Mutations in a nanobody against the hydrogenase maturation factor HypA

HypA is a bacterial protein that helps deliver nickel to hydrogenases, and the binder here is a nanobody of 121 residues. All structures and binding effects described below come from computation, and none has been measured.

Target sequence: MHEVSIAMGLIKMLEDETKKHGASRVTQVNVRIGELSACVPDSLQFAFEVATEGTVAQGAELNIEVVPAKGRCGGCDIEFHVEDAIFLCPQCNQIVSEIISGRELELTNFEAE

Starting nanobody sequence: QVQLVESGGGLVQAGGSLRLSCAASGFRFSTYWMHWYRQAPGKEREWVAAISGGGGSTHYADSVKGRFTISRDNAKNTVYLQMNSLKPEDTAVYYCNVKKLYLDGPSEDYWGQGTQVTVSA

The predicted pose of the binder on its target:
Amino acid sequence: MHEVSIAMGLIKMLEDETKKHGASRVTQVNVRIGELSACVPDSLQFAFEVATEGTVAQGAELNIEVVPAKGRCGGCDIEFHVEDAIFLCPQCNQIVSEIISGRELELTNFEAE
Amino acid sequence: QVQLVESGGGLVQAGGSLRLSCAASGFRFSTYWMHWYRQAPGKEREWVAAISGGGGSTHYADSVKGRFTISRDNAKNTVYLQMNSLKPEDTAVYYCNVKKLYLDGPSEDYWGQGTQVTVSA
């Protein structure tokens, strides 16, 4: 997944949403990016700054929340933080298949006028 | 799972007021834009108002601007619609809505069951 493509998709979403609300300028954009996503936050920040030129989002502040990767061990009935993309339960050392969080790639909020 | 439950609808005379509530659960309420829509019998659902996650941005359809006020209480996971100076044309089922916008897939729309508002002449 390319951060430039994500930034262009984000700008299109913002254009569509501001049109629905009758707003003409986006001032702040909040996104959630999971630790397990293919999206690098610093690269997305740069791509967004470039891609917003001439759009409703030009000059908007992009705020990125990095969401921790968490797994759930059904055998131990515990939740744990996934370190370095290693999906082992810290109690039983079984490979965990249930991922609770860490794959997010979401526009959550924006401010517009 | 996302749940939205509207309440506060009823029958009111023209010129009257009602306050609708929407109790939300199953998601990070304070993070997302919340919307009110309405649908009169035989008509398409129409957007009424929207409020940002923190409450700093509010927007209204022209037909309700100056009469309706959207607000939210993030401690109670509740969004409100204060409806003043009600007109018979405001008669509709009012729906609460949250939209989850994904950068890598289709967006998700969640709707409540709605609450009936009837404004008599």
């Amino acid at each position: 997944m390319h951060e430039v493509s994500i930034a262009m998709g984000l700008i299109k979403m913002l254009e569509d949403e501001t049109k629905k609300h009758g707003a003409s300028r986006v001032t702040q954009v909040n996104v959630r990016i999971g630790e397990l996503s293919a999206c690098v936050p610093d690269s997305l920040q740069f791509a967004f700054e470039v891609a917003t030129e001439g759009t409703v989002a030009q000059g908007a502040e992009l705020n990125i929340e990095v969401v921790p990767a968490k797994g759930r061990c059904g055998g131990c009935d515990i939740e744990f933080h996934v370190e370095d993309a290693i999906f082992l339960c810290p109690q039983c050392n079984q490979i965990v298949s249930e991922i609770i969080s860490g794959r997010e790639l979401e526009l959550t909020n924006f401010e517009a006028e | 799972q996302v749940q939205l439950v509207e309440s506060g609808g009823g029958l009111v005379q023209a010129g009257g007021s009602l306050r609708l509530s929407c109790a939300a659960s199953g998601f990070r309420f304070s993070t997302y834009w919340m919307h009110w829509y309405r649908q009169a019998p035989g008509k398409e659902r129409e957007w009424v108002a929207a409020i940002s996650g923190g409450g700093g941005s509010t927007h209204y359809a022209d037909s309700v601007k100056g009469r309706f006020t959207i607000s939210r209480d993030n401690a109670k996971n509740t969004v409100y619609l204060q409806m003043n100076s009600l007109k018979p044309e405001d008669t509709a089922v009012y729906y609460c809505n949250v939209k989850k916008l994904y950068l890598d897939g289709p967006s998700e729309d969640y709707w409540g069951q709605g609450t009936q508002v009837t404004v008599s002449a």

Residues are numbered sequentially along each chain, without an antibody numbering scheme. The site on HypA combines a helical face, from Ile6 to His21, with a strand stretch from Leu105 to Glu113 and the nearby strand residues Arg32 and Glu65. Each design makes one mutation in the current lead, which is initially the starting nanobody.

The first design is Arg28Asn in CDR1, where the arginine forms a salt bridge with the target's Glu65 while lying against the like-charged Arg32. Predicted affinity falls. The complex cannot be modelled with confidence, so the new contacts are unknown, but a short, neutral asparagine could not keep the salt bridge.

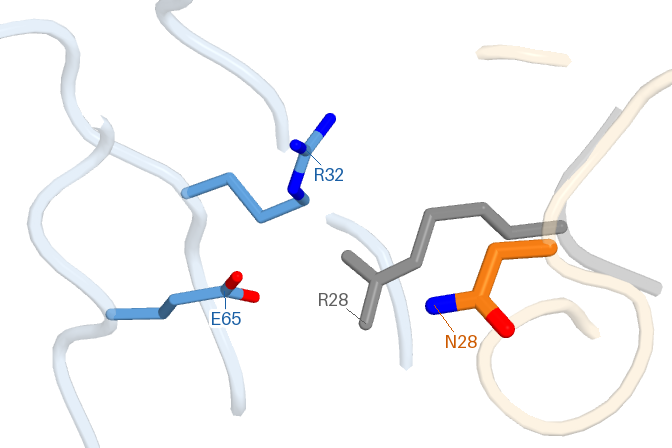
Arg28Asn beside the target's Arg32 and Glu65, with the old side chain gray, the new one orange and target residues blue. In every panel, a dashed line is a polar contact in that particular model; a bond that most other predictions lack is treated as absent in the text.

His35Leu replaces a CDR1 histidine that only grazes the target's His21. The mutation is predicted to be strongly deleterious. No reliable binding arrangement emerges, and so faint a contact does not explain the loss. The histidine may help support the nanobody's own binding surface.

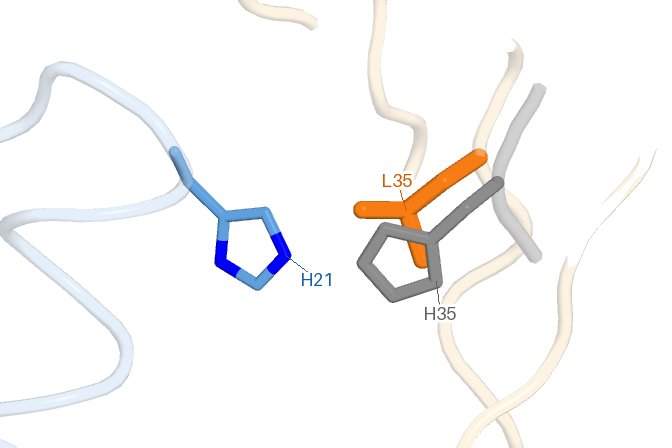
His35Leu with the target's His21.

Tyr32Asn removes a CDR1 ring that hydrogen-bonds to the target's Glu106 and rests against both Glu106 and Thr108. The change is predicted to be neutral, and the lead keeps its tyrosine. Asparagine only brushes Thr108, and the binder's Thr31 loses its hold on that residue. Meanwhile the binder's Lys99 gains a salt bridge with the target's Glu17, which may offset those losses.

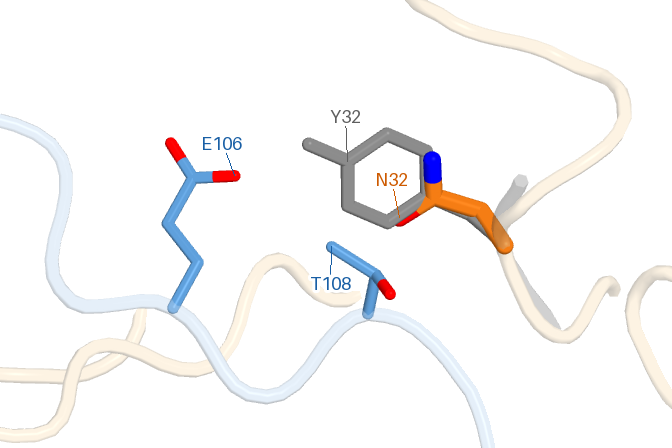
Tyr32Asn with the target's Glu106 and Thr108.

In CDR3, Lys100Arg exchanges a lysine that makes only marginal contact with the target's Glu106. Computed binding goes up sharply, and this design becomes the current lead. The arginine forms a salt bridge with Glu106, although it also comes near the target's Arg32, against which the binder's Arg28 no longer rests. Since the charge is unchanged, the gain probably comes from the reach and broad hydrogen-bonding edge of the guanidinium group.

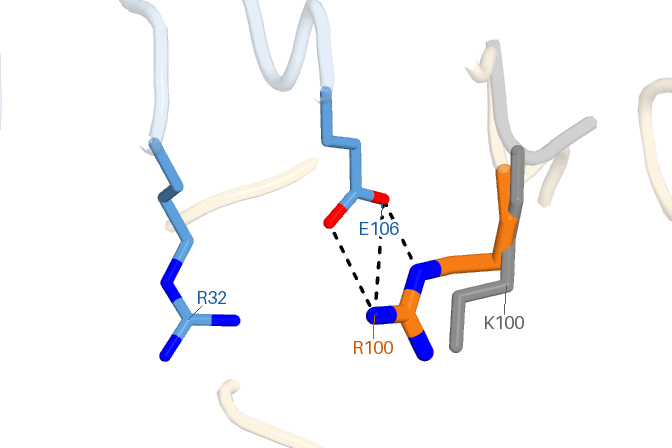
Lys100Arg with the target's Arg32 and Glu106.

With Arg100 carried forward, Ser52Asp alters a CDR2 serine that hydrogen-bonds to the target's Glu111. It is expected to hurt considerably. The bond gives way to a pairing of negative charges, and the binder's Ser57 loses its backbone hydrogen bond to the same glutamate. Repulsion is a likely contributor, and the larger side chain may also fit poorly.

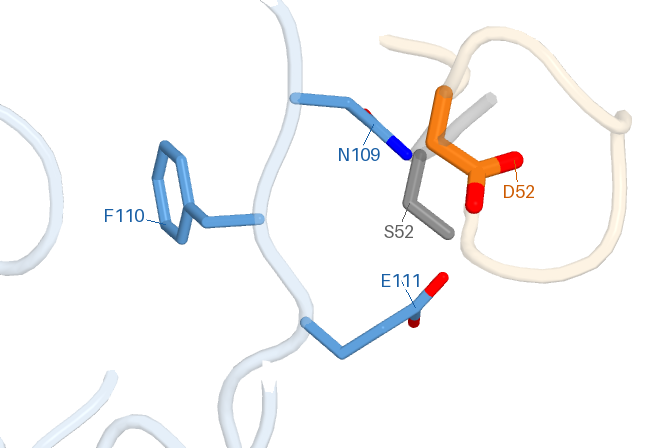
Ser52Asp with the target's Asn109, Phe110 and Glu111.

Arg28Thr returns to the arginine that pairs with the target's Glu65 near Arg32. This design underperforms the current lead in silico. Threonine makes no lasting contact with HypA, and the binder's Thr31 slips off the target's Thr108, though the binder's His59 gains a hydrogen bond to the backbone of the target's His21. The salt bridge seems worth more than relief from the nearby positive charge.

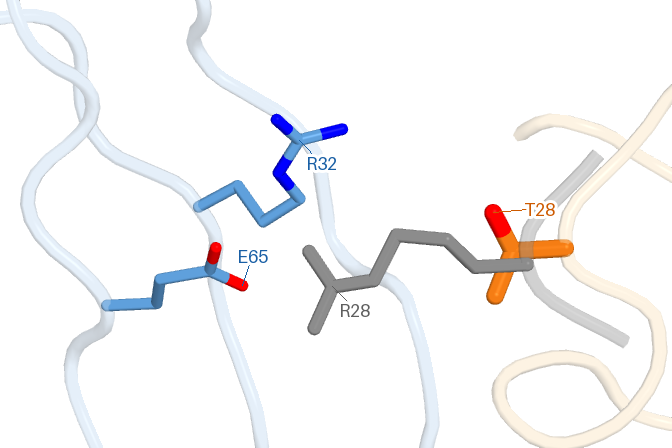
Arg28Thr with the target's Arg32 and Glu65.

Ser57Trp changes a CDR2 serine that hydrogen-bonds to the target's Glu111 through its side chain and backbone, and also to the backbone of Ala112. Predicted affinity falls steeply. Tryptophan keeps a bond to Ala112 and lies against the target's Ala23, Ala112 and Glu113, but the bonds to Glu111 disappear. The binder's Thr31, Ala50 and His59 also lose packing. The added surface apparently cannot replace a closely fitted polar network.

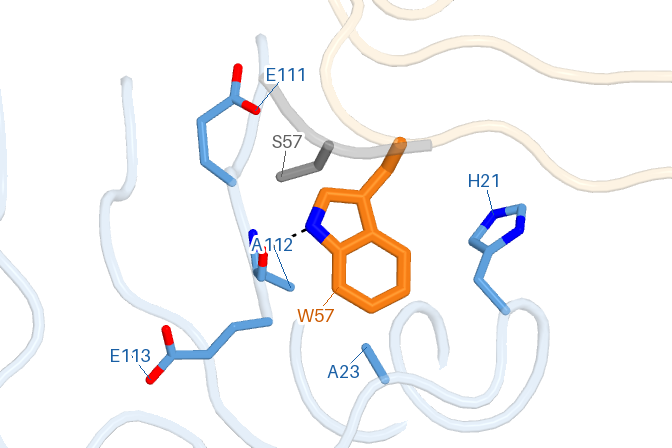
Ser57Trp with the target's His21, Ala23, Glu111, Ala112 and Glu113.

Ser57His puts a smaller, more polar ring in place of the same serine, with its bonds to the target's Glu111 and Ala112. Computed binding drops far below that of the lead. The modelled placement is too uncertain to interpret, but histidine may be too bulky to set its polar atoms where the hydroxyl sat.

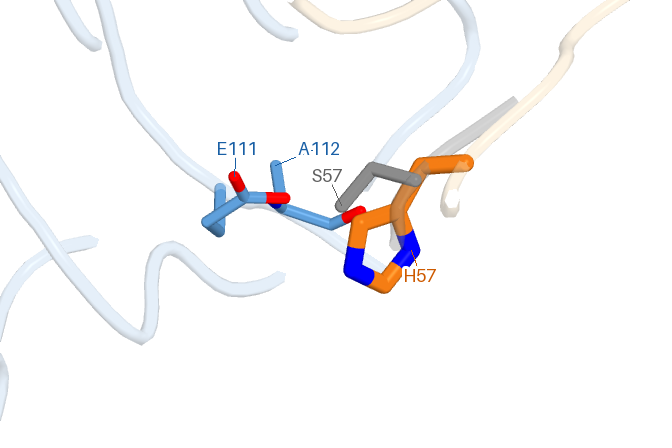
Ser57His with the target's Glu111 and Ala112.

Leu101Tyr concerns a CDR3 leucine that sits against the target's Met13, Glu17 and Leu107 and shares a backbone hydrogen bond with Leu107. The mutation is predicted to be deleterious. Tyrosine retains these contacts and adds a hydrogen bond to Glu17. Elsewhere, however, the binder's Trp33 leaves the target's His21, and its Ser57 loses bonds to Glu111 and Ala112. The larger ring may shift the nanobody enough to trade a local gain for distant losses.

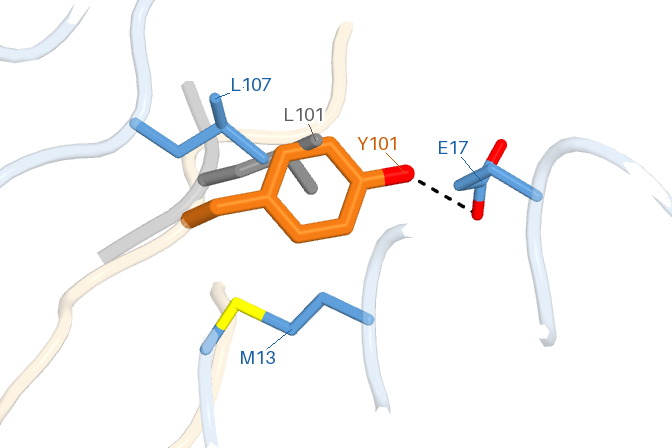
Leu101Tyr with the target's Met13, Glu17 and Leu107.

Tyr32Leu puts an aliphatic side chain where the binder's tyrosine bonds to the target's Glu106 and covers Thr108. The design underperforms badly in silico. Leucine still lies against Thr108 but no longer engages Glu106, and the binder's Thr31 and Trp33 lose packing on the target strand. The binder's Lys99 approaches the target's like-charged Lys20, without the salt bridge it gained in the asparagine design, so the losses may go uncompensated.

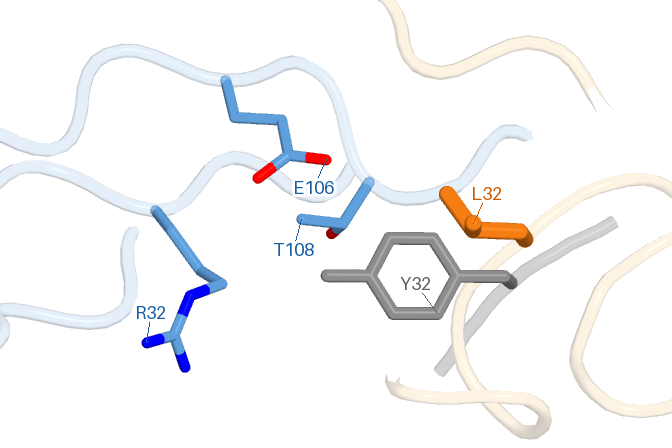
Tyr32Leu with the target's Arg32, Glu106 and Thr108.

Tyr32Val substitutes a shorter, branched residue for that tyrosine, the partner of the target's Glu106 and Thr108. It is expected to hurt substantially. Valine scarcely reaches Thr108, and the binder's Lys99 again sits near the target's Lys20. Because asparagine was tolerated, losing the ring is not a full explanation. This position may prefer a polar group, although asparagine was tested before Arg100 was present and the comparison is imperfect.

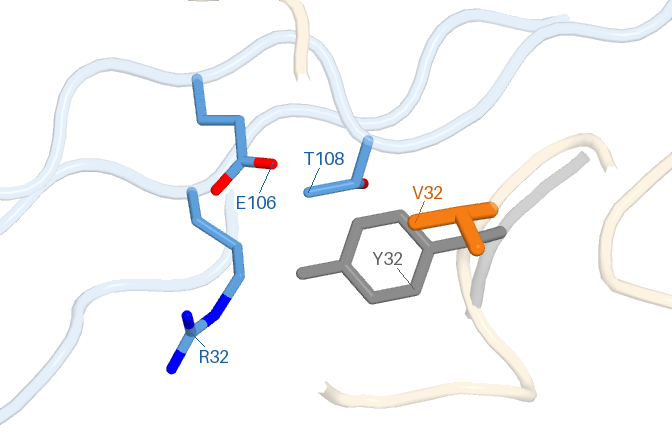
Tyr32Val with the target's Arg32, Glu106 and Thr108.

Arg28Tyr places an aromatic ring where the binder's arginine bridges to the target's Glu65, close to Arg32. Predicted affinity falls by a wide margin, and the model does not settle on a trustworthy complex. Like asparagine and threonine, tyrosine lacks the positive charge, which supports a role for the salt bridge. Its bulk may add a further cost.

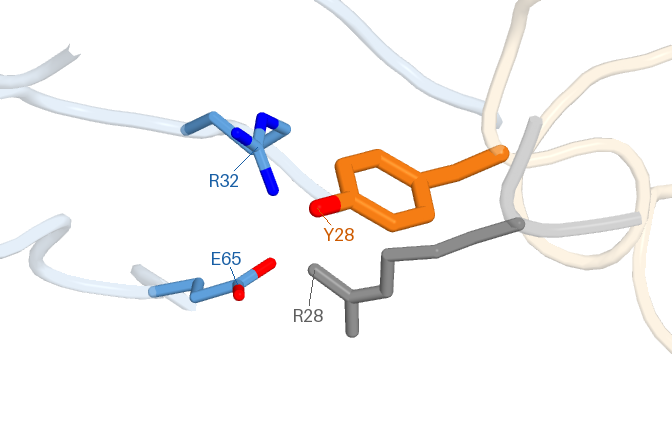
Arg28Tyr with the target's Arg32 and Glu65.

Arg100Ile replaces the CDR3 arginine that pairs with the target's Glu106 beside Arg32. Computed binding goes down markedly. Isoleucine still touches Glu106, and the binder's Leu103 now does too, but neither can complement its charge. Together with the lysine comparison, this suggests that the position rewards a well-formed salt bridge more than simple contact.

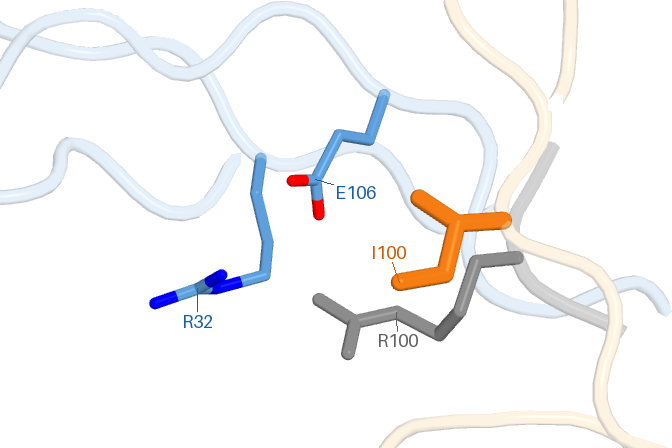
Arg100Ile with the target's Arg32 and Glu106.

Ser57Asn offers a compact amide in place of the serine bonded to the target's Glu111 and Ala112. The effect is predicted to be severely deleterious. Asparagine keeps a side-chain hydrogen bond to Glu111, but the bonds involving backbone atoms are gone, as is the one between the binder's Gly53 and the target's Asn109. All the replacements tried here are larger than serine, so size probably matters alongside polarity.

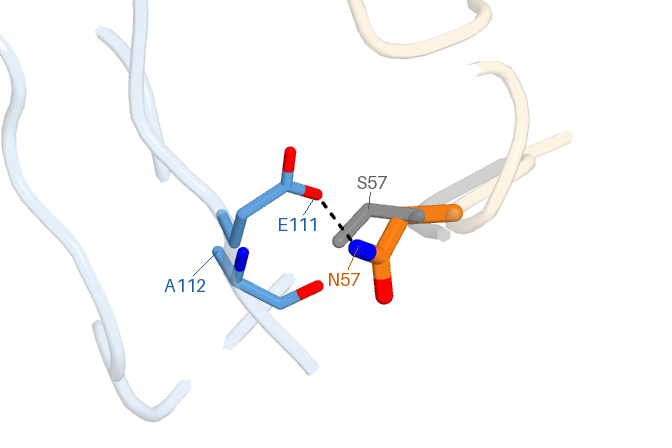
Ser57Asn with the target's Glu111 and Ala112.

Gly53Ser adds a side chain to a CDR2 glycine whose backbone hydrogen-bonds to the target's Asn109. This design falls well short of the lead in silico and yields no dependable model of the complex. The loop may need a backbone conformation that favors glycine, or there may be no room for a side chain.

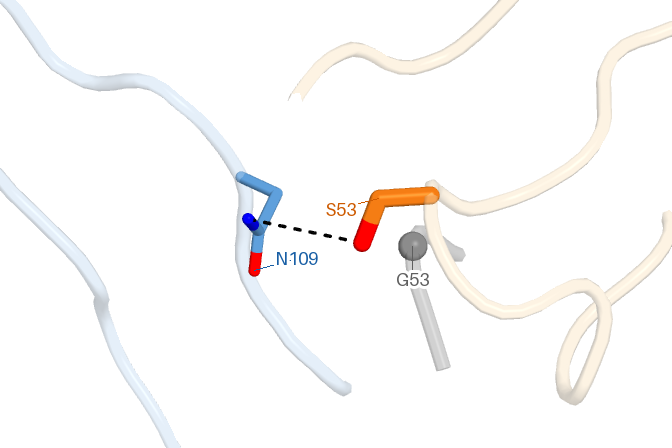
Gly53Ser with the target's Asn109.

Leu103Tyr enlarges a CDR3 leucine that nestles among the target's Gly9, Leu10, Met13 and Leu105, with a backbone hydrogen bond to Leu105. Predicted affinity falls greatly. The resulting pose is uncertain, but a long, rigid ring tipped with a hydroxyl is plausibly a poor match for this nonpolar groove between helix and strand.

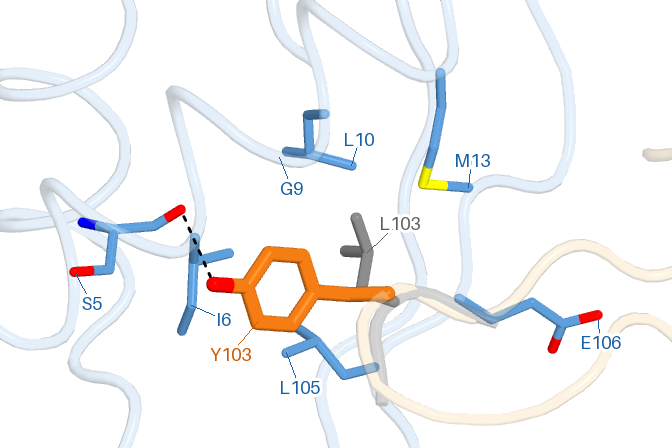
Leu103Tyr with the target's Ser5, Ile6, Gly9, Leu10, Met13, Leu105 and Glu106.

Thr31Asp introduces a negative charge at a CDR1 threonine that rests on the target's Thr108. The mutation is predicted to be beneficial, and it joins Arg100 in the current lead. Asp31 forms a backbone-to-backbone hydrogen bond with the target's Asn109, and the binder's His59 gains a bond to the backbone of Ala112. These may outweigh the aspartate's closeness to the target's Glu65 and the lost packing of the binder's Trp33 on Asn109. The benefit seems to come from better seating along the strand, as no new salt bridge appears.

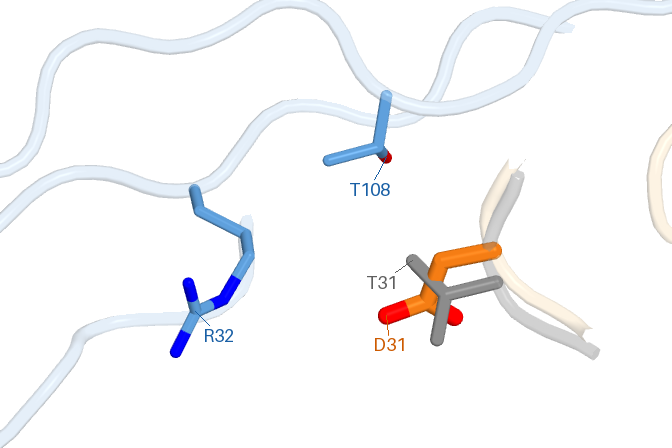
Thr31Asp with the target's Arg32 and Thr108.

On this new lead, Gly54Lys changes a CDR2 glycine that lightly contacts the target's Asn109 and Glu111. Computed binding goes down, so the glycine stays. Lysine touches the same residues just as lightly and forms no salt bridge with Glu111. The contacts do not account for the decline, though reduced loop flexibility is a possibility.

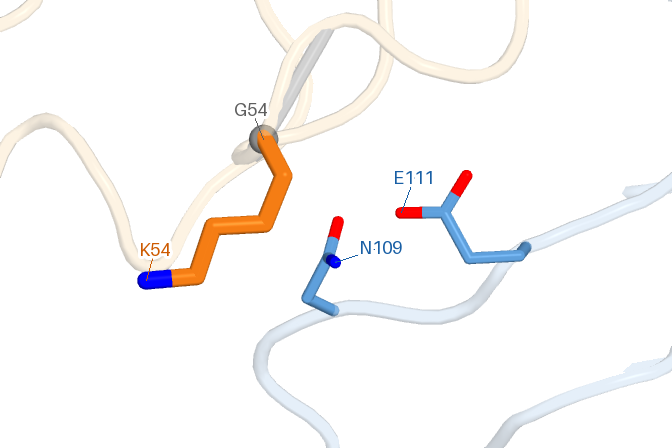
Gly54Lys with the target's Asn109 and Glu111.

Ser52Thr adds a methyl group to the binder serine that hydrogen-bonds to the target's Glu111. It is expected to hurt a great deal. Threonine keeps the bond and presses against Glu111, but the binder's Asp31 and Ser57 lose their backbone bonds to Asn109 and Glu111, respectively. Aspartate here also disrupted Ser57, which suggests that even modest extra bulk displaces the loops from the strand.

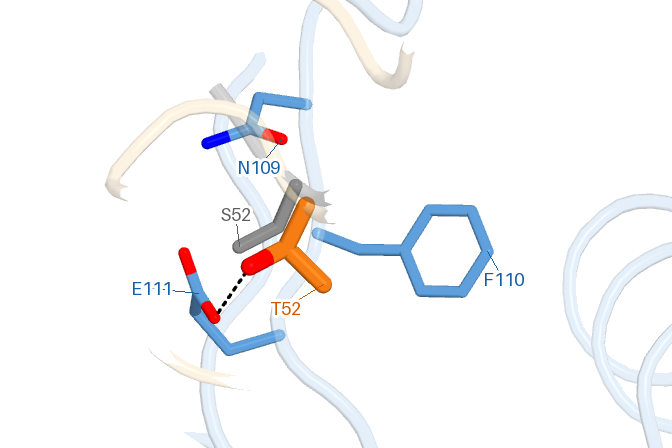
Ser52Thr with the target's Asn109, Phe110 and Glu111.

The best design overall carries Thr31Asp and Lys100Arg. It far outperforms the starting nanobody in silico, and its interface is modelled with confidence.

Final nanobody sequence: QVQLVESGGGLVQAGGSLRLSCAASGFRFSDYWMHWYRQAPGKEREWVAAISGGGGSTHYADSVKGRFTISRDNAKNTVYLQMNSLKPEDTAVYYCNVKRLYLDGPSEDYWGQGTQVTVSA

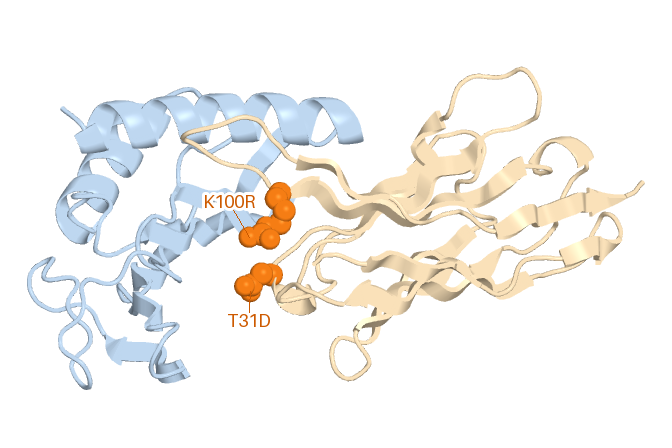
The final complex, with HypA pale blue, the nanobody pale orange and the side chains that differ from the start as orange spheres.

The predictions favor a binder that follows HypA's strand closely, with backbone hydrogen bonds from binder positions 103, 101 and 31 to the target's Leu105, Leu107 and Asn109. Leucine is preferred over tyrosine at binder positions 101 and 103, against the nonpolar surface around the target's Met13. Arginines at 100 and 28 are favored for salt bridges to the target's Glu106 and Glu65, despite the nearby Arg32. Aspartate is preferred to threonine at binder position 31, and tyrosine suits 32, where asparagine was tolerated in the starting design. The binder's His35 is worth keeping. With Trp33, Trp47, Ala50 and His59, none of which was varied, it surrounds the target's His21.

Beside the target's Asn109 to Ala112, the predictions favor very small binder residues: serines at 52 and 57 to bond with Glu111, and glycines at 53 and 54. They argue against added bulk in this part of CDR2, a negative charge at 52, aliphatic replacements at 32 or 100, and any new contact that comes at the expense of the hydrogen bonds along the strand.